The target is a (2Fe-2S)-binding protein from Alicyclobacillus.

Target sequence: MSWTKVASLSEVPVGAMKQVTIDDLDIAIYHTDQGFYATSDVCTHASAFLTDGKLVGCIVECPKHGGKFNVTNGEPTAFPCVIPVETFPIEMRNDEIWVEA

Starting nanobody, numbered sequentially along its chain: QVQLQESGGGLVQPGGSLRLSCAASGFTSSHYYLNWVRQAPGEGREWVSSIRLLDGSTYYADSVKGRFTIARDNVKNTLYLLMDSLKSDDTAVYYCARGQPGGFWDPIFMKSWGQGTQVTVSS

Co-folded model of the target and the binder:
Amino acid sequence: MSWTKVASLSEVPVGAMKQVTIDDLDIAIYHTDQGFYATSDVCTHASAFLTDGKLVGCIVECPKHGGKFNVTNGEPTAFPCVIPVETFPIEMRNDEIWVEA
Amino acid sequence: QVQLQESGGGLVQPGGSLRLSCAASGFTSSHYYLNWVRQAPGEGREWVSSIRLLDGSTYYADSVKGRFTIARDNVKNTLYLLMDSLKSDDTAVYYCARGQPGGFWDPIFMKSWGQGTQVTVSS
């Protein structure tokens, strides 16, 4: 596992999320008022990307079937999603966003 | 760079057995799944089996449960598919492919693929 620069701070303002790709992994990064978080971008319930949905605070809503996850820990917060999304370490370094995957 | 290369395909009679191999190198993360996916002529890609790199958990399509076994040799970085009780419906090109979390069984989310190896079950 290694750290990769995936974006600059200016690309992901507070309240925004962005899909980034490391090798074959599609990863969602989220800039919340609590800081930066990262999860797999593939929804565990449907064939969909979470970054195509909505982010409200620390809760991301999948664009299909209304499933919701807490981005800080990957846990589902609304039925029908019951399987957590995988999380990744994320750090901001000198206005750069880095993810360990 | 991840590299995937299948081998071990061939012609076998119904009821026979075959072992497929996938030489797999360049892994940088345990987040991945390794998959076998097959494609019969004129059909879409059909997921067959997966193994999770993190914990070795295995998964099988209903059509192959009890007949096929996925295994991984971590020392040789080789993925295997042991196929028993083969039927004509198993005739296909078999690919190994790297899956990601959340949708590991769905070919739409697999980005790295081998070239495939042909399995033909015929009398």

Every structure and every effect on binding described here comes from computation rather than experiment.

What happens when binder Tyr32, in CDR1, is mutated to Arg? The mutant is predicted to bind far worse. Tyrosine lies against target Asp24 and Leu25 and hydrogen-bonds to the Asp24 backbone. Arginine yields no reliable model of the complex, suggesting that a positive charge cannot replace the ring, even beside an acid.

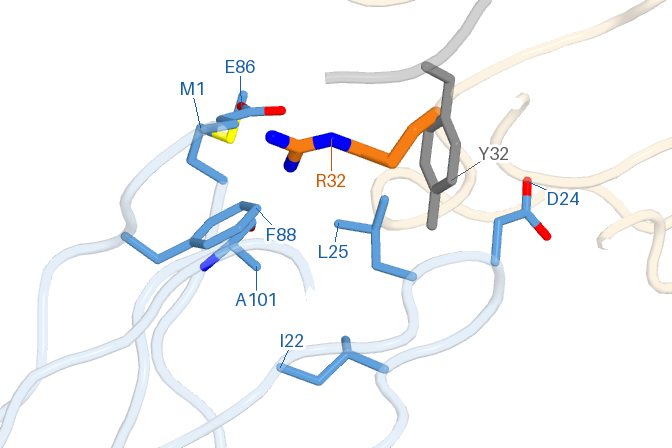
Tyr32 to Arg, with the old side chain gray, the new one orange and target residues, including Asp24 and Leu25, blue. Here and below, any dashes link polar atoms that lie close in one sampled model; the text counts only contacts that most of the models share.

What about the neighbouring mutation, His31 to Tyr? Predicted binding improves, and this mutant becomes the template for further changes. Histidine touches target Leu25, Glu86, Phe88 and Ala101. Tyrosine gives up a hydrogen bond to Glu86 but keeps these neighbours and reaches Met1, so its larger ring probably covers the patch more fully.

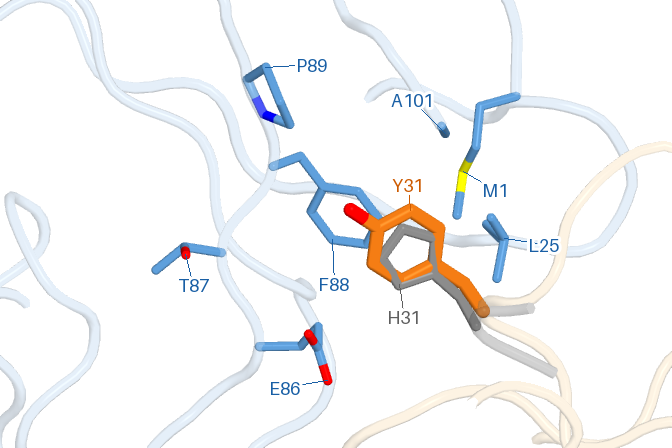
His31 to Tyr, with target Met1, Leu25, Glu86, Phe88 and Ala101.

How does Gly103 to Leu fare in CDR3? It is predicted to bind worse than the template. Glycine only grazes target Val42, whereas leucine rests against Val42, Ala46 and Ser47. The added contacts do not explain the decline.

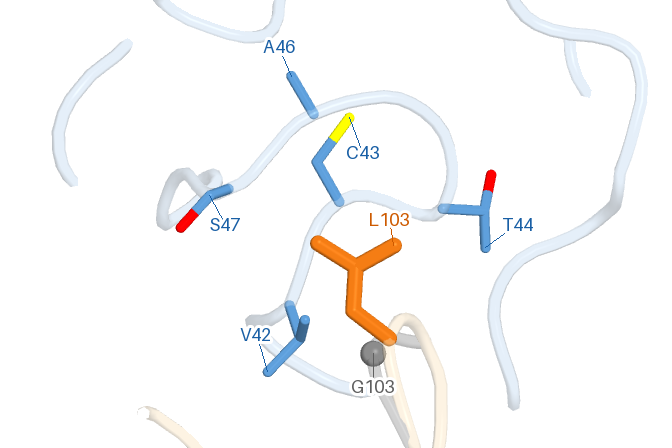
Gly103 to Leu, with target Val42, Ala46 and Ser47.

Does Ile108 to Glu make a difference? Yes, modelled binding is worse. Neither side chain holds onto the target, but hydrogen bonds rearrange in CDR1, where binder Thr28 trades target Met1 for Asp23. The effect may be indirect.

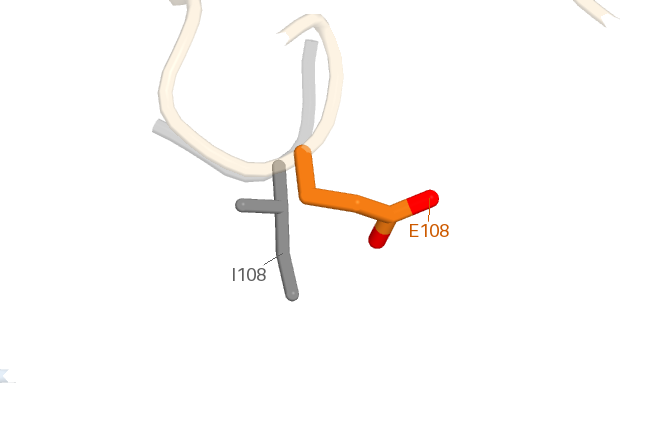
Ile108 to Glu, with no target residue near enough to draw.

What if Gly103 to Leu and Ile108 to Glu are joined by Lys111 to Arg? This mutant is predicted to bind far worse. Leu103 meets target Val42 and Ser47, and Arg111 preserves lysine's salt bridge to target Asp26. Glu108 gains a hydrogen bond to target Ser47 while binder Asp106 loses its own. No single mutation can be blamed for the size of the drop.

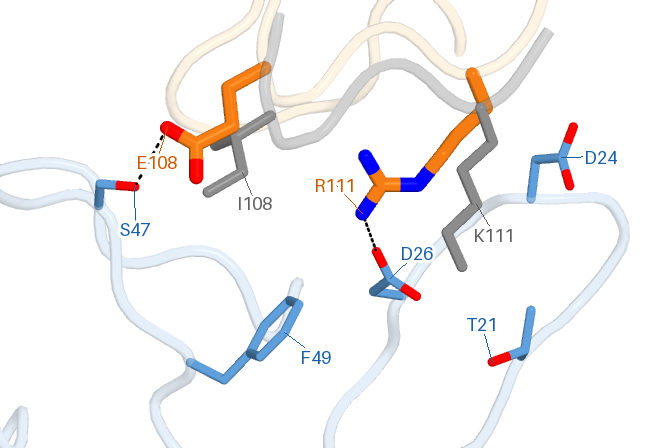
Lys111 to Arg and Ile108 to Glu, with target Asp24, Asp26, Ser47 and Phe49.

What does Tyr32 to Gly do? It makes predicted binding worse. In the template, this tyrosine covers target Asp23, Asp24 and Leu25, hydrogen-bonding to Asp23 and the Asp24 backbone. Glycine offers none of that, and binder Tyr31 also loses touch with Leu25, so the ring may help position its neighbour.

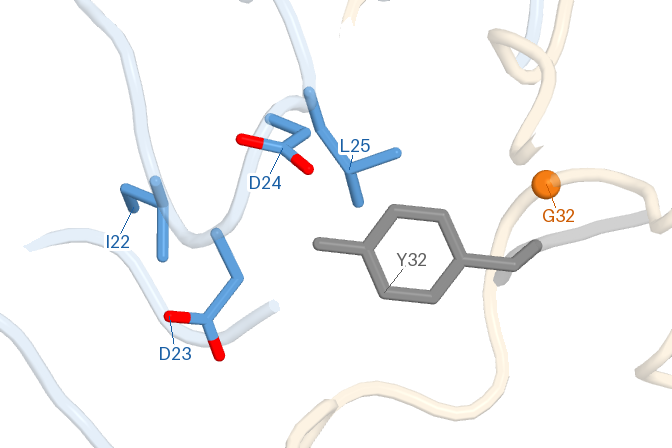
Tyr32 to Gly, with target Asp23, Asp24 and Leu25.

How does the template respond to Tyr31 to Asn? Binding is expected to be far worse. Asparagine stays against target Phe88 and hydrogen-bonds to the Thr87 backbone, but lets go of Met1, Leu25, Glu86 and Ala101. A small polar group apparently cannot span this largely nonpolar surface.

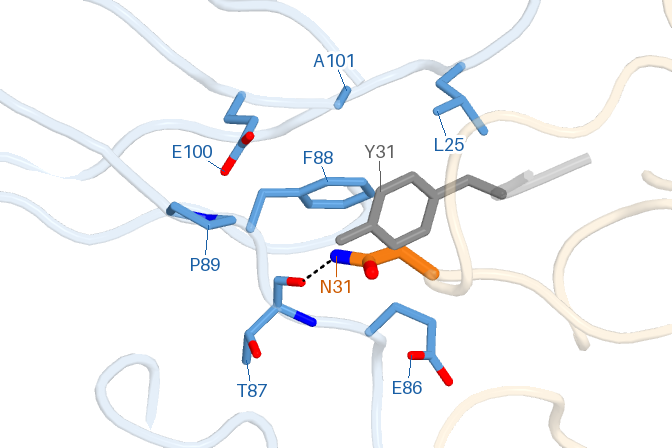
Tyr31 to Asn, with target Leu25, Glu86, Thr87 and Phe88.

What follows from Arg98 to Trp, at the start of CDR3? The mutant is predicted to bind far worse. Arginine forms salt bridges with target Asp23 and Asp24, while tryptophan finds no lasting partner. Losing the positive charge that complements this acidic loop is a likely cause.

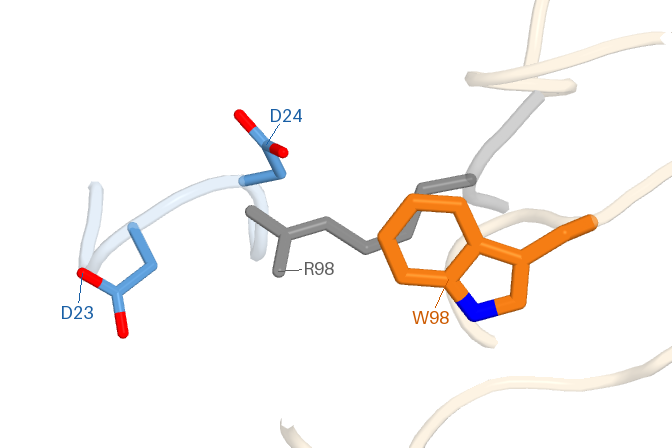
Arg98 to Trp, with target Asp23 and Asp24.

What is the combined effect of Ser30 to Leu, Tyr31 to Ile and Phe109 to Trp? Computed binding is far worse. In the template, Ser30 brushes target Met1, Tyr31 covers its broad patch, and Phe109 sits against target Val42, Ser47 and Phe49. The mutant cannot be placed reliably on the target, and the three effects cannot be separated.

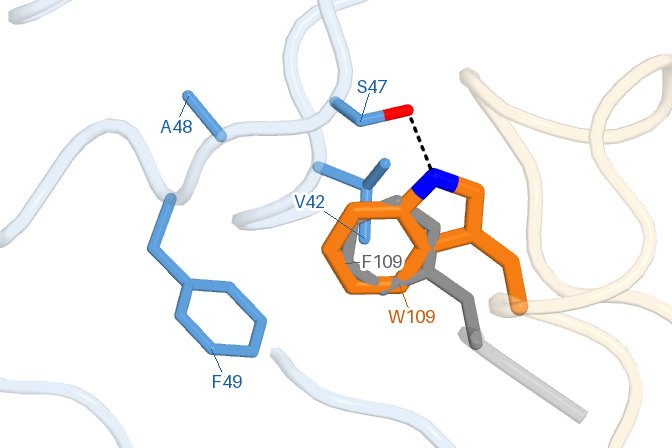
Phe109 to Trp, with target Val42, Ser47 and Phe49.

Does Ser30 to Asn matter on its own? Predicted binding is about the same, and the template keeps serine. Both residues merely skim target Met1, which fits a position at the rim of the interface.

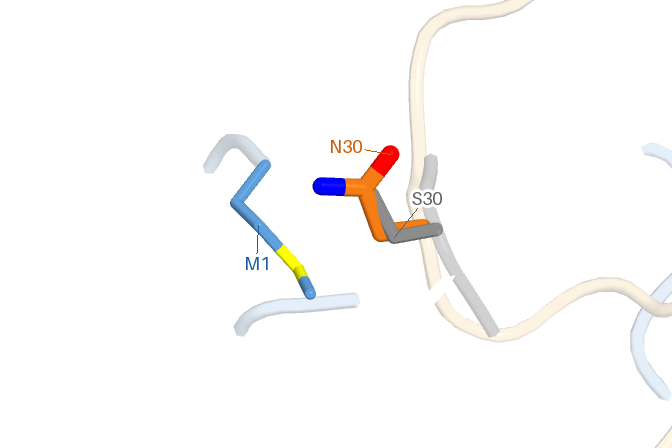
Ser30 to Asn, with target Met1.

What about Arg98 to Tyr? The prediction is for far worse binding, and no dependable arrangement of the complex emerges. Tyrosine can donate a hydrogen bond but, like tryptophan, lacks the charge for salt bridges with target Asp23 and Asp24, which probably matters here.

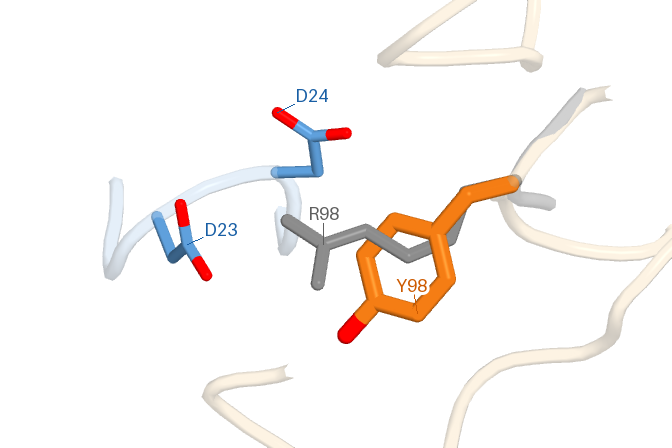
Arg98 to Tyr, with the mutant laid onto the template's pose beside target Asp23 and Asp24.

And if Arg98 to Tyr comes with Gln100 to Trp and Ser112 to Lys? This mutant is also predicted to bind far worse. Tyr98 loses the salt bridges, and Lys112 loses serine's hydrogen bonds to target Asp24. Trp100 still touches target Leu25 and Val42 but drops glutamine's hydrogen bonds to Asp26. The binder shifts and meets target Ile83, plausibly because its hold on the acidic stretch has weakened.

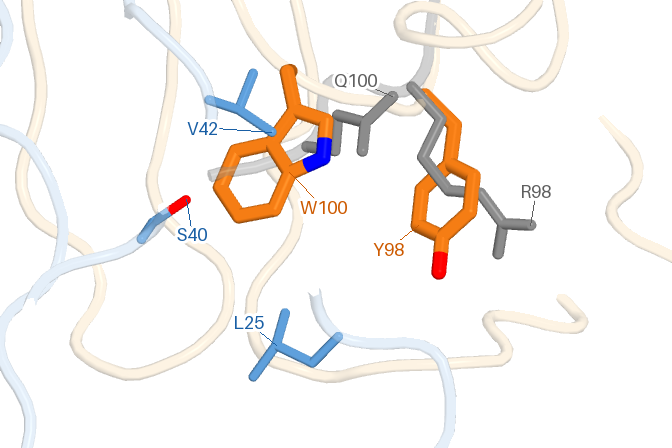
Gln100 to Trp and Arg98 to Tyr, with the template laid onto the new pose beside target Leu25, Ser40 and Val42.

What does the added hydroxyl of Phe109 to Tyr do? It leaves predicted binding essentially unchanged, so phenylalanine stays. Either ring lies against target Val42, Ser47 and Phe49. Tyrosine adds a hydrogen bond to the target's Ala48 backbone, while binder Tyr31 slips off target Leu25, and these changes may offset each other.

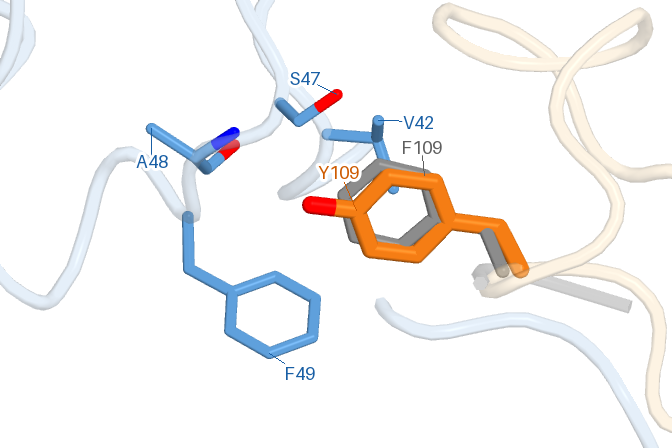
Phe109 to Tyr, with target Val42, Ser47, Ala48 and Phe49.

How do Gly103 to Leu, Pro107 to Leu and Lys111 to Arg fare together? The mutant is predicted to bind better, and all three mutations enter the template. Leu103 spreads across target Val42, Thr44, Ala46 and Ser47, and Arg111 maintains the salt bridge to target Asp26. Position 107 has no persistent target partner before or after. Since Leu103 alone was unfavourable, replacing proline may let the loop seat it differently, but no mutant isolates that effect.

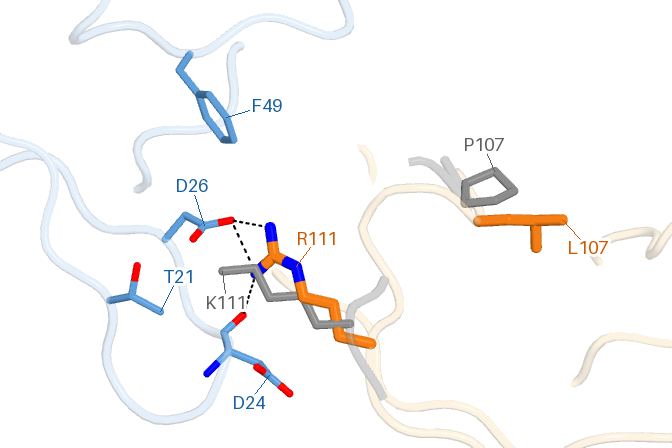
Lys111 to Arg and Pro107 to Leu, with target Asp24, Asp26 and Phe49.

What comes of Tyr31 to Leu, Tyr32 to Pro and Arg98 to Lys? Modelled binding is far worse than for the new template. The mutations remove both rings that touch target Leu25 and shorten the side chain serving target Asp23 and Asp24. No trustworthy complex results, and whether lysine alone would suffice remains unknown.

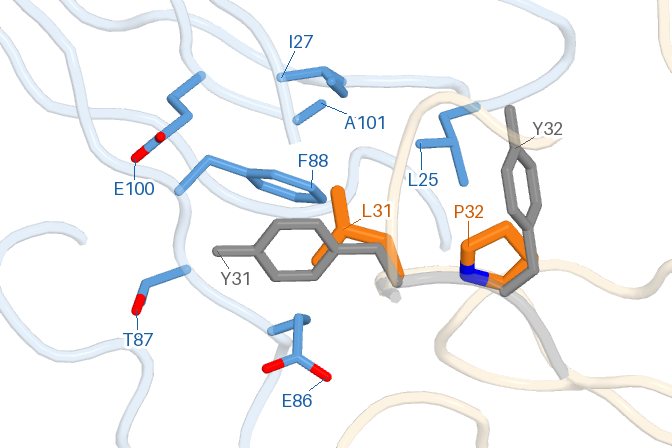
Tyr31 to Leu and Tyr32 to Pro, with the mutant laid onto the template's pose beside target Leu25, Glu86 and Phe88.

What happens with Gly102 to Val? It is predicted to bind far worse. Valine presses against target Val42 and Thr44, which glycine only brushes, yet binder Arg52 loses its salt bridge to target Glu86 and hydrogen bonds around target Asp23 rearrange. Glycine may allow a loop shape that branched valine resists.

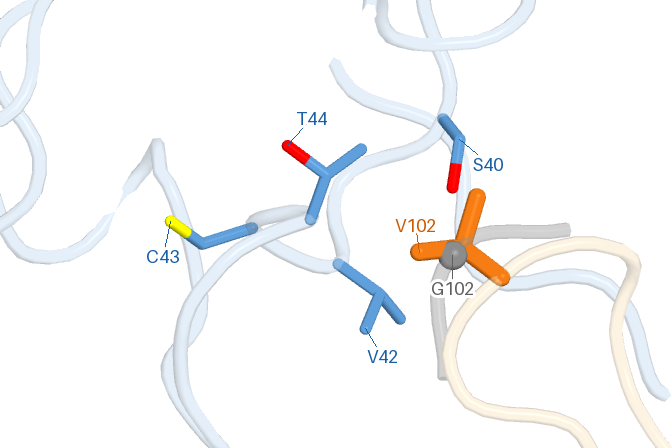
Gly102 to Val, with target Val42 and Thr44.

Does Ser57 to Thr, in CDR2, change anything? Yes, the mutant is predicted to bind better and becomes the template. Neither residue makes sustained contact with the target, so the contacts leave this gain unexplained.

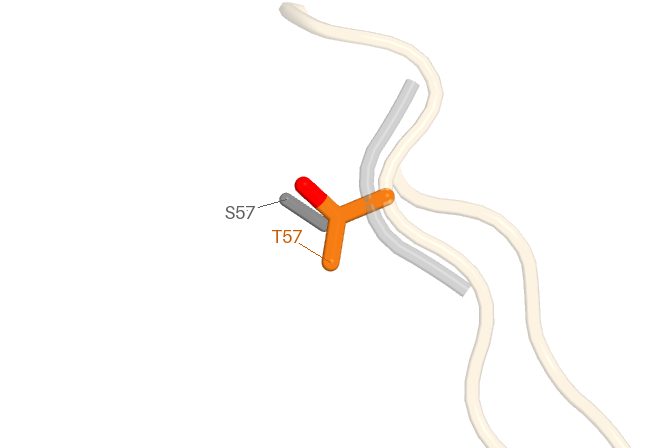
Ser57 to Thr, with no target residue within drawing range.

How does Leu103 to Arg compare? Its predicted binding is far worse. Arginine still reaches target Val42, Thr44 and Ala46 and adds a hydrogen bond to the His45 backbone, but loses Ser47. Drawing a charge out of water onto this mostly uncharged loop may cost more than the bond repays.

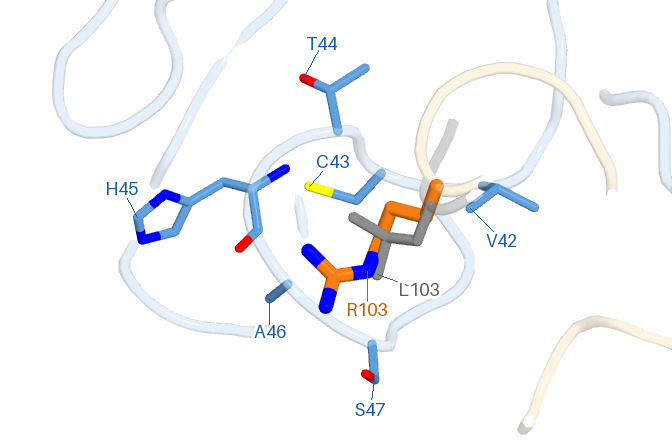
Leu103 to Arg, with target Val42, Thr44, His45, Ala46 and Ser47.

What does Tyr31 to Leu do by itself? Binding is computed to be far worse. Leucine keeps none of tyrosine's contacts with target Met1, Leu25, Glu86, Phe88 and Ala101, and binder Arg52 and Pro101 also part from Glu86. Taken with the histidine and asparagine results, this suggests that the site favours a broad, flat ring over hydrophobicity alone.

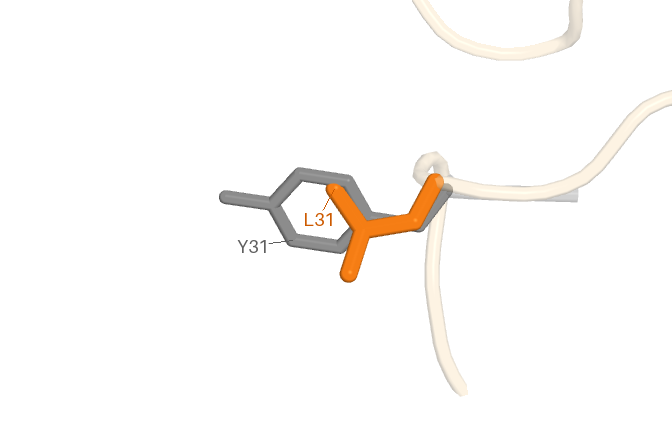
Tyr31 to Leu, with the template laid onto the new pose and no target residue near enough to draw.

The best design overall carries His31 to Tyr, Ser57 to Thr, Gly103 to Leu, Pro107 to Leu and Lys111 to Arg. It is predicted to bind far better than the starting nanobody, and its interface is modelled with confidence.

Final sequence: QVQLQESGGGLVQPGGSLRLSCAASGFTSSYYYLNWVRQAPGEGREWVSSIRLLDGTTYYADSVKGRFTIARDNVKNTLYLLMDSLKSDDTAVYYCARGQPGLFWDLIFMRSWGQGTQVTVSS

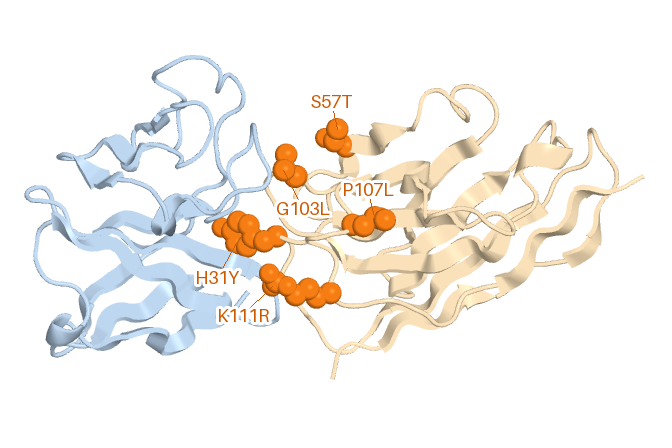
The whole final complex, with the target pale blue, the binder pale orange and side chains that differ from the start as orange spheres.

Against this target, the predictions favour a binder that meets the acidic Asp23, Asp24 and Asp26 with positive charges and hydrogen bonds. That means arginine at binder position 98 and a basic residue at 111, supported by the polar Gln100 and Ser112. Binder Arg52 similarly pairs with target Glu86.

They also favour aromatic rings: tyrosine at binder position 31 for the patch around target Leu25 and Phe88, tyrosine at 32 beside the acidic loop, and phenylalanine or tyrosine at 109 against target Val42 and Phe49. Leucine at 103 suits the target loop from Val42 to Ser47, though its predicted gain appears only together with binder Leu107 and Arg111. Threonine is preferred at 57 despite lying outside the interface.

The changes to avoid in the binder are removing the rings at 31 or 32, replacing Arg98 with an aromatic residue, and placing valine at 102, arginine at 103 or glutamate at 108. An added contact is not enough to justify a mutation, since several mutants gain one and are still predicted to bind worse.